The target was an aspartyl/asparaginyl/proline hydroxylase domain-containing protein from bacteria.

Target sequence: MLNFELQEALIDVSEIKNELKINDESWKFDVSRQAKIKVQRETEAIFLRAADRGDASVATEEVHASKDSPLAPLFPNTMHFLSTQAEIRNAELGRALFAKLEPGGQVYSHIDRGSYYACRDRYHLVISSADGSPMVCGDEEAVMREGELWWFDNKKPHEAFNRSSSSRIHLIFDLLPKSDPASQLE

Starting minibinder sequence: SSRERMRELLRRGIRYAERKGYSYEYEHFPDEGVIILLLYDKDGNQLPPFIFLDDGSSPNDLSKLN

Structure prediction before any mutation:
């Protein structure tokens, strides 16, 4: 496939699942009231790393700096996984979140726009997905399964589905390769 | 003041942890208007935390702190 790449399979997500179980109230954290983090309406989110907004007038998708959210200390094993992934790929860790899609839900077709996304690779780790996580990117389809780490081209039209009877939870994070000129400038 | 309310909630949370024999750590995020109170049982296992907001509210059930 051109638009999808399986990075690793059979990742043990049990400690990350346990952190989500312990911190279930984090899905109810009102980020719009507490921080300048936008929440996608078709999903629930736990933001672990968000835009580090120095100037509030700059659009979020143009902000390149990232920082840990107040929720990050609640997820130490998840944060360790993220830093390990950045190190393995010789990359700078950007934004990161848990995204939950309820049964029968859909994230409608869109492109991740803006300079922040233009230079970063987006990854999904499937935390919970009873019947797999079908996704469309461009003219391709893939089914991502629990314990799998995937890359996909979020610069193309893409959409996601939950066709199961259980919640679908992905850990989503962005990496900027240190070999990329954007990571070396500024 | 909302700062006094957050400090009071934190104090109650710490007293709750002490009564239960829990270990605890806390952190204040002034820009986000939140205090996170982390709790651990005597074996060091993480327990459900408290999140205190600057308006005196919480996504947690605070009745345990009475």
């Amino acid at each position: 496939m051109l638009n999808f790449e399986l990075q690793e399979a059979l990742i043990d997500v049990s400690e990350i699942k346990n952190e989500l179980k312990i911190n279930d109230e984090s899905w109810k954290f009102d980020v719009s009231r507490q921080a300048k983090i936008k929440v996608q309406r078709e999903t629930e989110a736990i933001f672990l790393r968000a835009a580090d907004r120095g100037d509030a007038s700059v659009a979020t998708e143009e902000v390149h700096a990232s920082k840990d959210s107040p929720l990050a200390p609640l997820f130490p094993n998840t944060m360790h996984f993220l830093s390990t992934q950045a190190e393995i790929r010789n990359a700078e860790l950007g934004r990161a979140l848990f995204a939950k899609l309820e049964p029968g839900g859909q994230v409608y077709s869109h492109i991740d726009r803006g300079s922040y996304y233009a230079c970063r690779d987006r990854y999904h780790l499937v935390i919970s997905s009873a019947d797999g996580s079908p996704m469309v990117c461009g003219d391709e389809e893939a089914v991502m399964r629990e314990g799998e780490l995937w890359w996909f081209d979020n610069k193309k039209p893409h959409e996601a589905f939950n066709r199961s009877s259980s919640s679908r939870i992905h850990l989503i994070f962005d990496l900027l390769p240190k070999s990329d000129p954007a990571s070396q400038l500024e | 003041s909302s700062r006094e309310r957050m400090r009071e909630l934190l104090r109650r949370g710490i007293r709750y942890a002490e009564r239960k024999g829990y270990s605890y750590e806390y952190e204040h995020f002034p820009d986000e208007g939140v205090i996170i109170l982390l709790l651990y049982d005597k074996d060091g296992n993480q327990l459900p935390p408290f999140i205190f907001l600057d308006d005196g509210s919480s996504p947690n059930d605070l009745s345990k702190l009475n």

No experiment stands behind the structures or binding outcomes described here; all are computed predictions.

Against the target, the F29I/G33A mutant was predicted to perform far worse than the starting design, our initial baseline. Binder Phe29, on the first strand, had rested on target Pro70, while Gly33, on the second, grazed target Gln34. The mutant could not be placed reliably. Losing an aromatic face against proline may have mattered, as may adding a methyl group at the glycine.

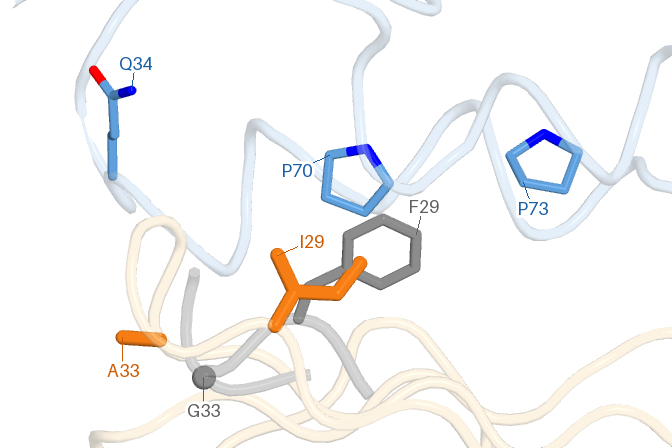
F29I/G33A near target Gln34, Pro70 and Pro73, with old side chains gray, new ones orange and target residues blue. In every panel, a dashed line is a polar contact in that particular model; the text counts only contacts that most of the models share.

Once E32Y/Q46K was introduced, the predicted interaction weakened. Both positions lay in binder loops. Glu32 had paired with target Lys67 and touched Pro70; Gln46 had lain against target Ile22 and hydrogen-bonded to the Leu74 backbone. Tyrosine could not supply that salt bridge, but with no dependable pose, the cause remained open.

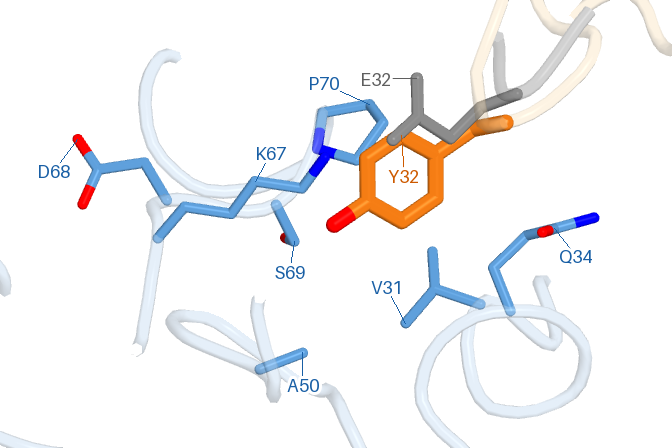
E32Y with nearby target residues including Gln34, Lys67 and Pro70.

With E32R/P48V applied, binding was presumably much reduced. Arginine put a positive charge where the binder had paired with target Lys67, and valine freed a loop proline that only brushed target Ile22. Repulsion or a looser loop could have contributed, though the binding mode was too uncertain to tell.

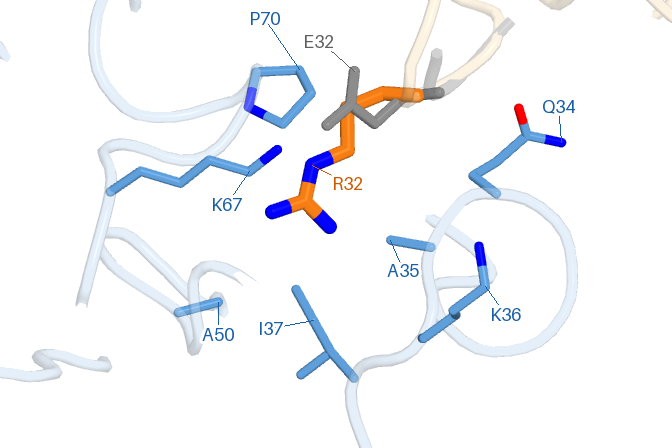
E32R laid onto the earlier design's pose, near target Lys36, Lys67 and Pro70.

Predicted binding after E27Y/L47D was worse than the baseline's. Binder Glu27, on the first strand, had hardly reached target Pro73, and the loop residue Leu47 had hardly reached Ile22. No convincing complex emerged, and such marginal contacts did not explain the loss.

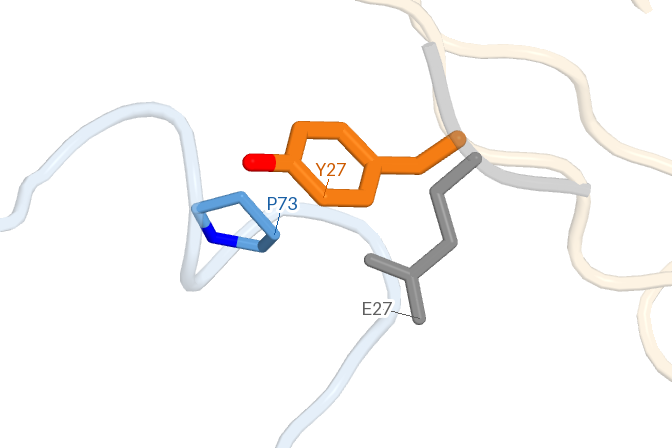
E27Y beside target Pro73.

The E32D/L38N form was also expected to perform worse than the baseline. It shortened the acid facing target Lys67 and replaced second-strand Leu38, which had sat on target Pro73 and Leu74. Its pose was unresolved, but a polar amide would plausibly suit that greasy patch poorly.

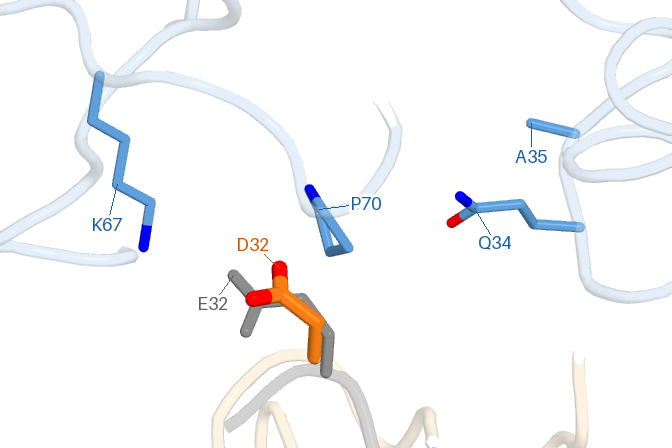
E32D near target Gln34, Ala35, Lys67 and Pro70.

Once F29Y/L53M was in place, the modelled interaction weakened. Binder Tyr29 kept the contact with target Pro70, while Met53, on the third strand, shifted from target Arg33 to target Phe29. Binder Asp54 lost its salt bridge to Arg33, and Leu38 came off Pro73. These mild substitutions apparently cost more contact than they added.

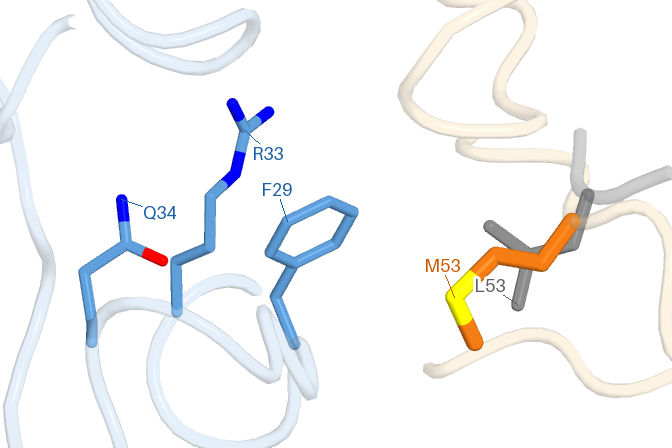
L53M with target Phe29, Arg33 and Gln34.

With Q46L/P48A applied, predicted binding fell sharply, and the binder had no well-defined placement. Leucine could not reproduce the side-chain hydrogen bonding of Gln46, which had reached the backbone of target Leu74. Alanine also removed the proline's restraint on the same loop, so either could have been responsible.

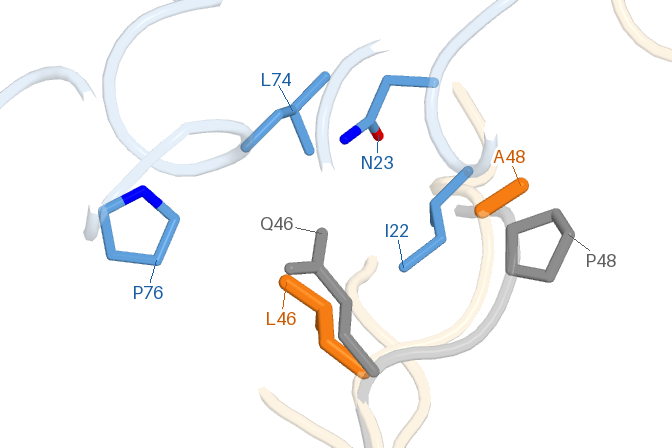
Q46L/P48A laid onto the earlier design's pose, near target Ile22, Asn23, Leu74 and Pro76.

Binding after F29W/Q46R was predicted to be better than the baseline's. Where the binder's phenylalanine had covered only target Pro70, Trp29 spread across Asp68, Ser69, Pro70 and Pro73. Arg46 retained the glutamine's contacts with target Ile22 and the Leu74 backbone and added a hydrogen bond to Asn23. A broader ring and a longer side chain with several donors both seemed to fit, though their contributions could not be separated.

Elsewhere, binder Glu27 settled on target Pro73, Glu32 paired with Arg33 and Leu53 met Ser32, while the Leu38 contact with Pro73 and the Asp54 salt bridge disappeared. This mutant became the baseline.

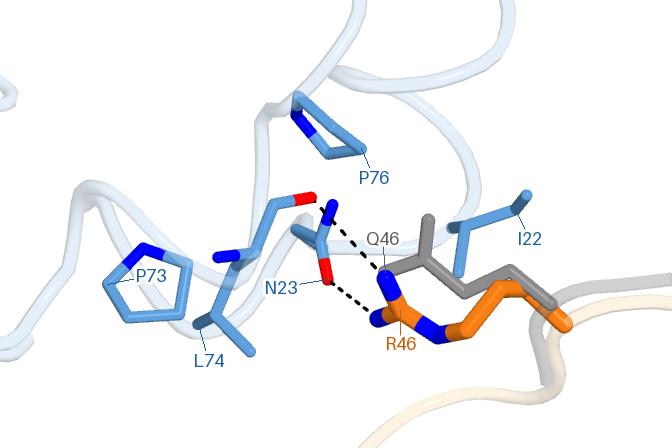
Q46R with target Ile22, Asn23, Pro73, Leu74 and Pro76.

Against the target, the E27P/D32 combination, made by E27P/E32D, performed far worse than this baseline in the predictions. Binder Pro27 no longer held target Pro73. Asp32 kept Pro70 but traded salt bridges to Arg33 and Lys67 for a backbone hydrogen bond to Arg33, and binder Trp29 slipped off Asp68, Ser69 and Pro70. Proline lacks the amide hydrogen used in strand pairing, so it may have distorted the strand carrying the tryptophan.

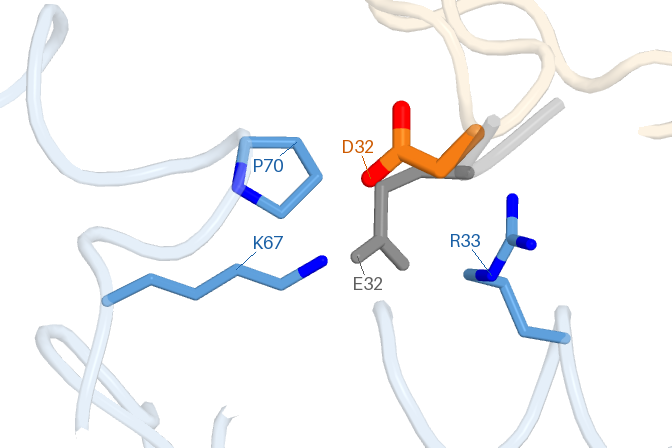
E32D with target Arg33, Lys67 and Pro70.

Once E27M/I51F was introduced, the computed interaction strengthened. Binder Met27 stayed on target Pro73, offering a nonpolar side chain in place of an acid. On the third strand, Ile51 had touched target Phe29 and Leu74; Phe51 reached Glu25, Ser26 and Leu71 as well. The ring presumably filled the space between the target's helices more completely. Binder Trp29 gave up Asp68 and Ser69, and Ile36 left Leu74, yet both substitutions were carried forward.

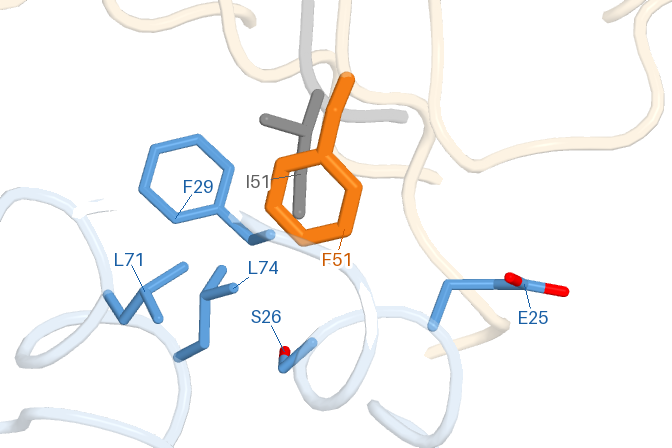
I51F among target Glu25, Ser26, Phe29, Leu71 and Leu74.

With E32D/P59L applied, binding was presumably enhanced. Binder Asp32 kept target Pro70 but lost the Lys67 salt bridge. In a loop beyond the third strand, Pro59 had touched only target Lys28, whereas Leu59 also covered target Phe29, which binder Phe51 now released. Since E32D had appeared in two poorer mutants, the leucine's added hydrophobic contact was the likelier benefit, although it was never tested alone. The pair entered the baseline.

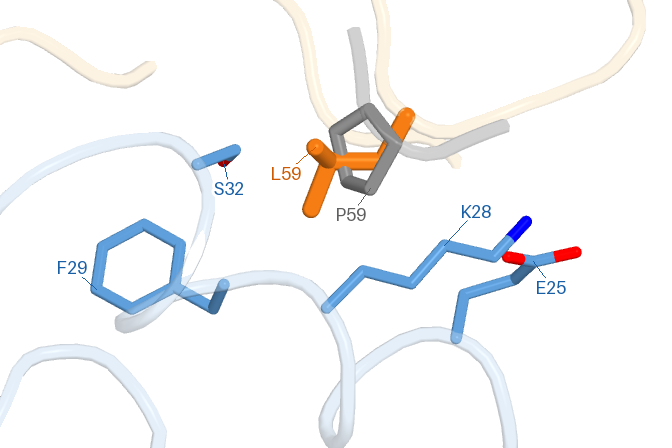
P59L with target Glu25, Lys28, Phe29 and Ser32.

Predicted binding after E25V/L65F was on par with the baseline's. Neither binder position, one on the first strand and the other near the C-terminus, held the target before or after. Binder Leu59 gained a backbone hydrogen bond to target Lys28 and Trp29 lost Pro73, with no evident net effect. The baseline was kept.

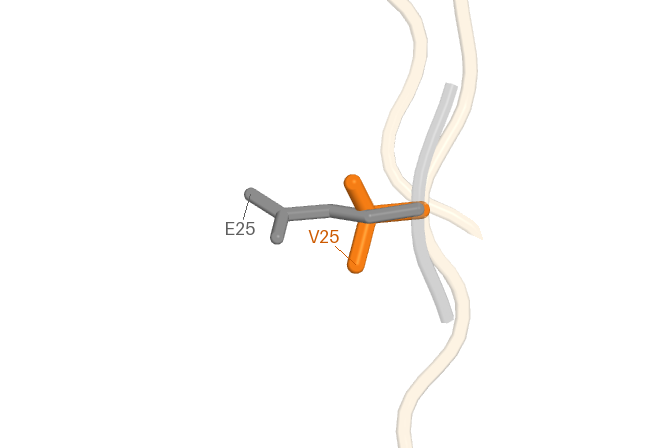
E25V, with no target residue close enough to draw.

The R3K/E18K form was likewise predicted to perform about as well as the baseline, and was not adopted. Both residues sat on the binder's first helix without any lasting target contact, which probably explained why even a charge reversal was tolerated.

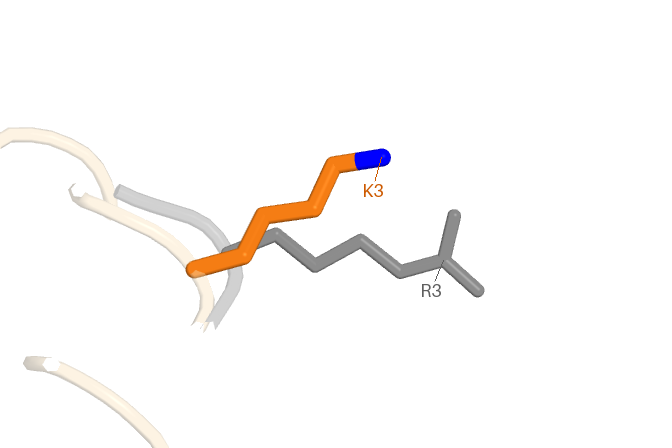
R3K, with no target residue within drawing range.

Once L53E/L59F was introduced, the modelled interaction weakened greatly. Binder Leu53 had only skimmed target Phe29 and Ser32, whereas Glu53 formed a salt bridge with Arg33. Phe59 added target Glu25 to the leucine's contacts, and binder Phe51 regained target Phe29. These gains did not account for the result. Desolvating an acid or accommodating a bulkier ring may have cost more than they returned.

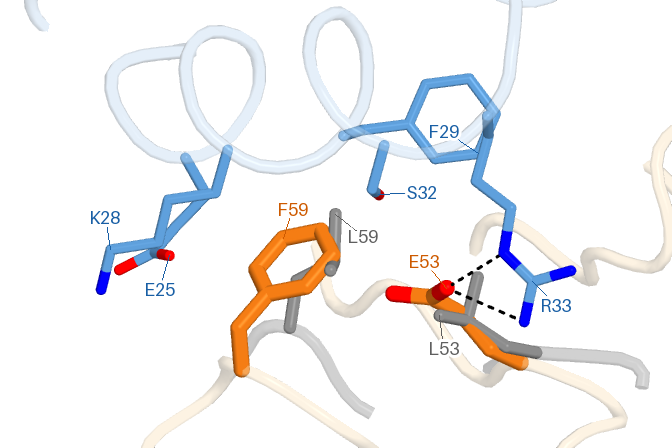
L53E/L59F with target Glu25, Lys28, Phe29, Ser32 and Arg33.

With D31E/L38V applied, binding was presumably maintained, and the baseline stood. The longer loop acid, Glu31, just reached target Lys67. Val38 largely withdrew from target Leu74, while binder Pro49 moved onto it and perhaps compensated. Position 38 thus appeared to accept a smaller nonpolar residue.

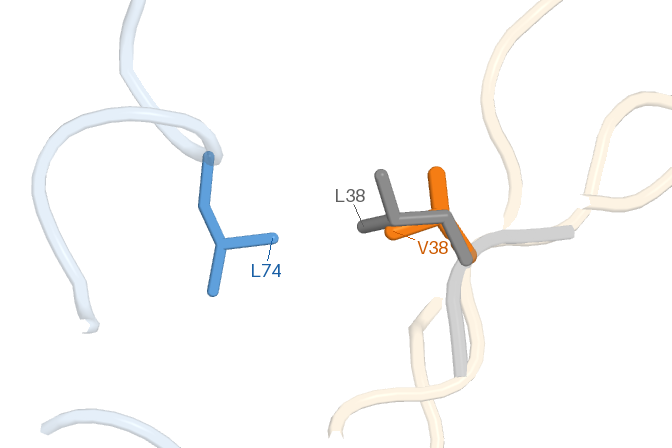
L38V beside target Leu74.

Binding after M27F/R46H was predicted to be far worse than the baseline's. Binder Phe27 made only glancing contact with target Pro73, where methionine had sat snugly. His46 kept target Ile22 but lost the hydrogen bond to Asn23. A rigid ring at 27 and shorter reach at 46 were both plausible liabilities, and a new contact between binder Pro49 and Leu74 did not offset the loss.

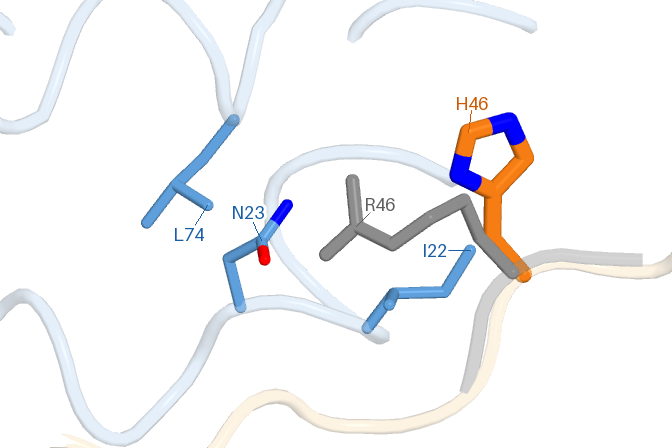
R46H with target Ile22, Asn23 and Leu74.

Against the target, the D32Q/L59M form was predicted to perform far below the baseline. Binder Gln32 kept target Pro70 and added hydrogen bonds to Arg33, while Met59 extended from Lys28 and Phe29 to Ser32. Binder Phe51 recovered target Phe29, but Trp29 lost Pro73. That loss had been tolerated in E25V/L65F, so the contacts offered little explanation. Removing a negative charge near target Arg33 and Lys67 was one possibility.

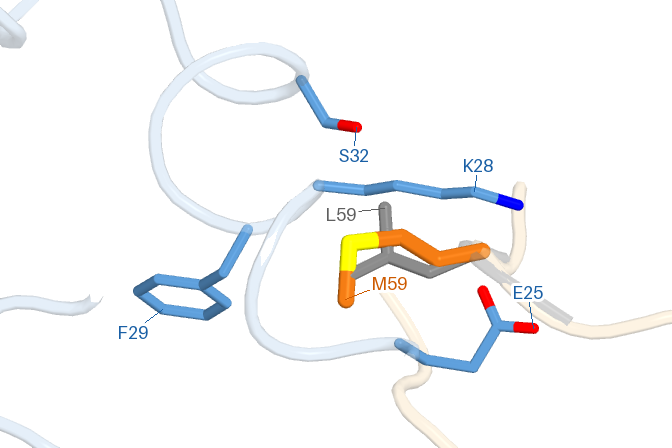
L59M with target Glu25, Lys28, Phe29 and Ser32.

Once R46I/L47F was introduced, the predicted interaction weakened severely. Binder Ile46 still lay against target Ile22 but could not hydrogen-bond to Asn23, and Phe47 lost the leucine's faint contact with Ile22. Binder Pro49 picked up Asn23 and Leu74, and Phe51 picked up target Phe29, without rescuing it. As with histidine, the result suggested that position 46 had a polar job beyond covering Ile22.

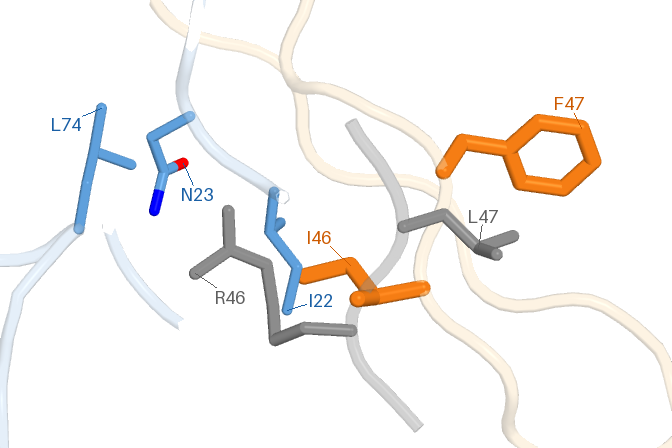
R46I/L47F near target Ile22, Asn23 and Leu74.

The best design was therefore the baseline carrying E27M/F29W/E32D/Q46R/I51F/P59L. It was predicted to bind far better than the starting design, with a confidently modelled interface.

Final sequence: SSRERMRELLRRGIRYAERKGYSYEYMHWPDDGVIILLLYDKDGNRLPPFFFLDDGSSLNDLSKLN

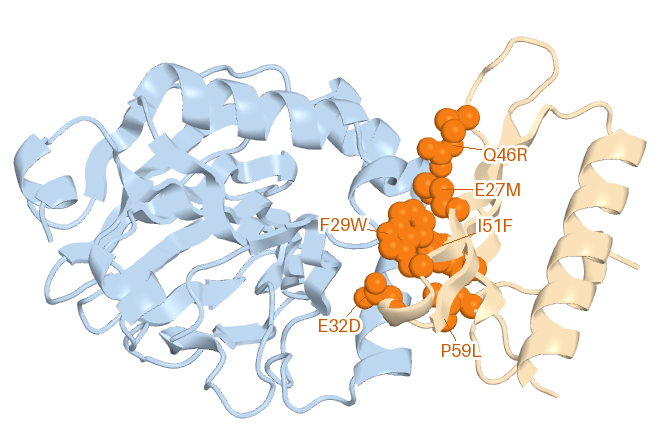
The final complex, with the target pale blue, the binder pale orange and side chains that differ from the start as orange spheres.

Taken together, the predictions favored nonpolar coverage of two neighboring target surfaces, although substitutions always came in pairs and individual credit remained an inference. On the patch formed by target Pro70, Pro73 and Leu74, they favored a broad tryptophan at binder position 29 and a flexible methionine at 27, supported by aliphatic residues at 34, 36 and 38. Toward the target's Glu25, Lys28 and Phe29, they favored phenylalanine at 51, which also reached Leu71 and Leu74, and leucine at 59. At the polar edge, arginine at 46 both covered target Ile22 and hydrogen-bonded to Asn23. Position 32, over Pro70, was acidic in every improved design, though its salt bridge proved dispensable in the models.

The predictions disfavored mutants with proline or an aromatic ring at 27, a polar residue at 38, no acid at 32, or lysine, histidine or an aliphatic residue in place of glutamine or arginine at 46. Replacing Leu53 or putting a larger residue at 59 also accompanied losses. Changes away from the interface offered no predicted gain, and extra contacts, even a new salt bridge, were no assurance of better predicted binding.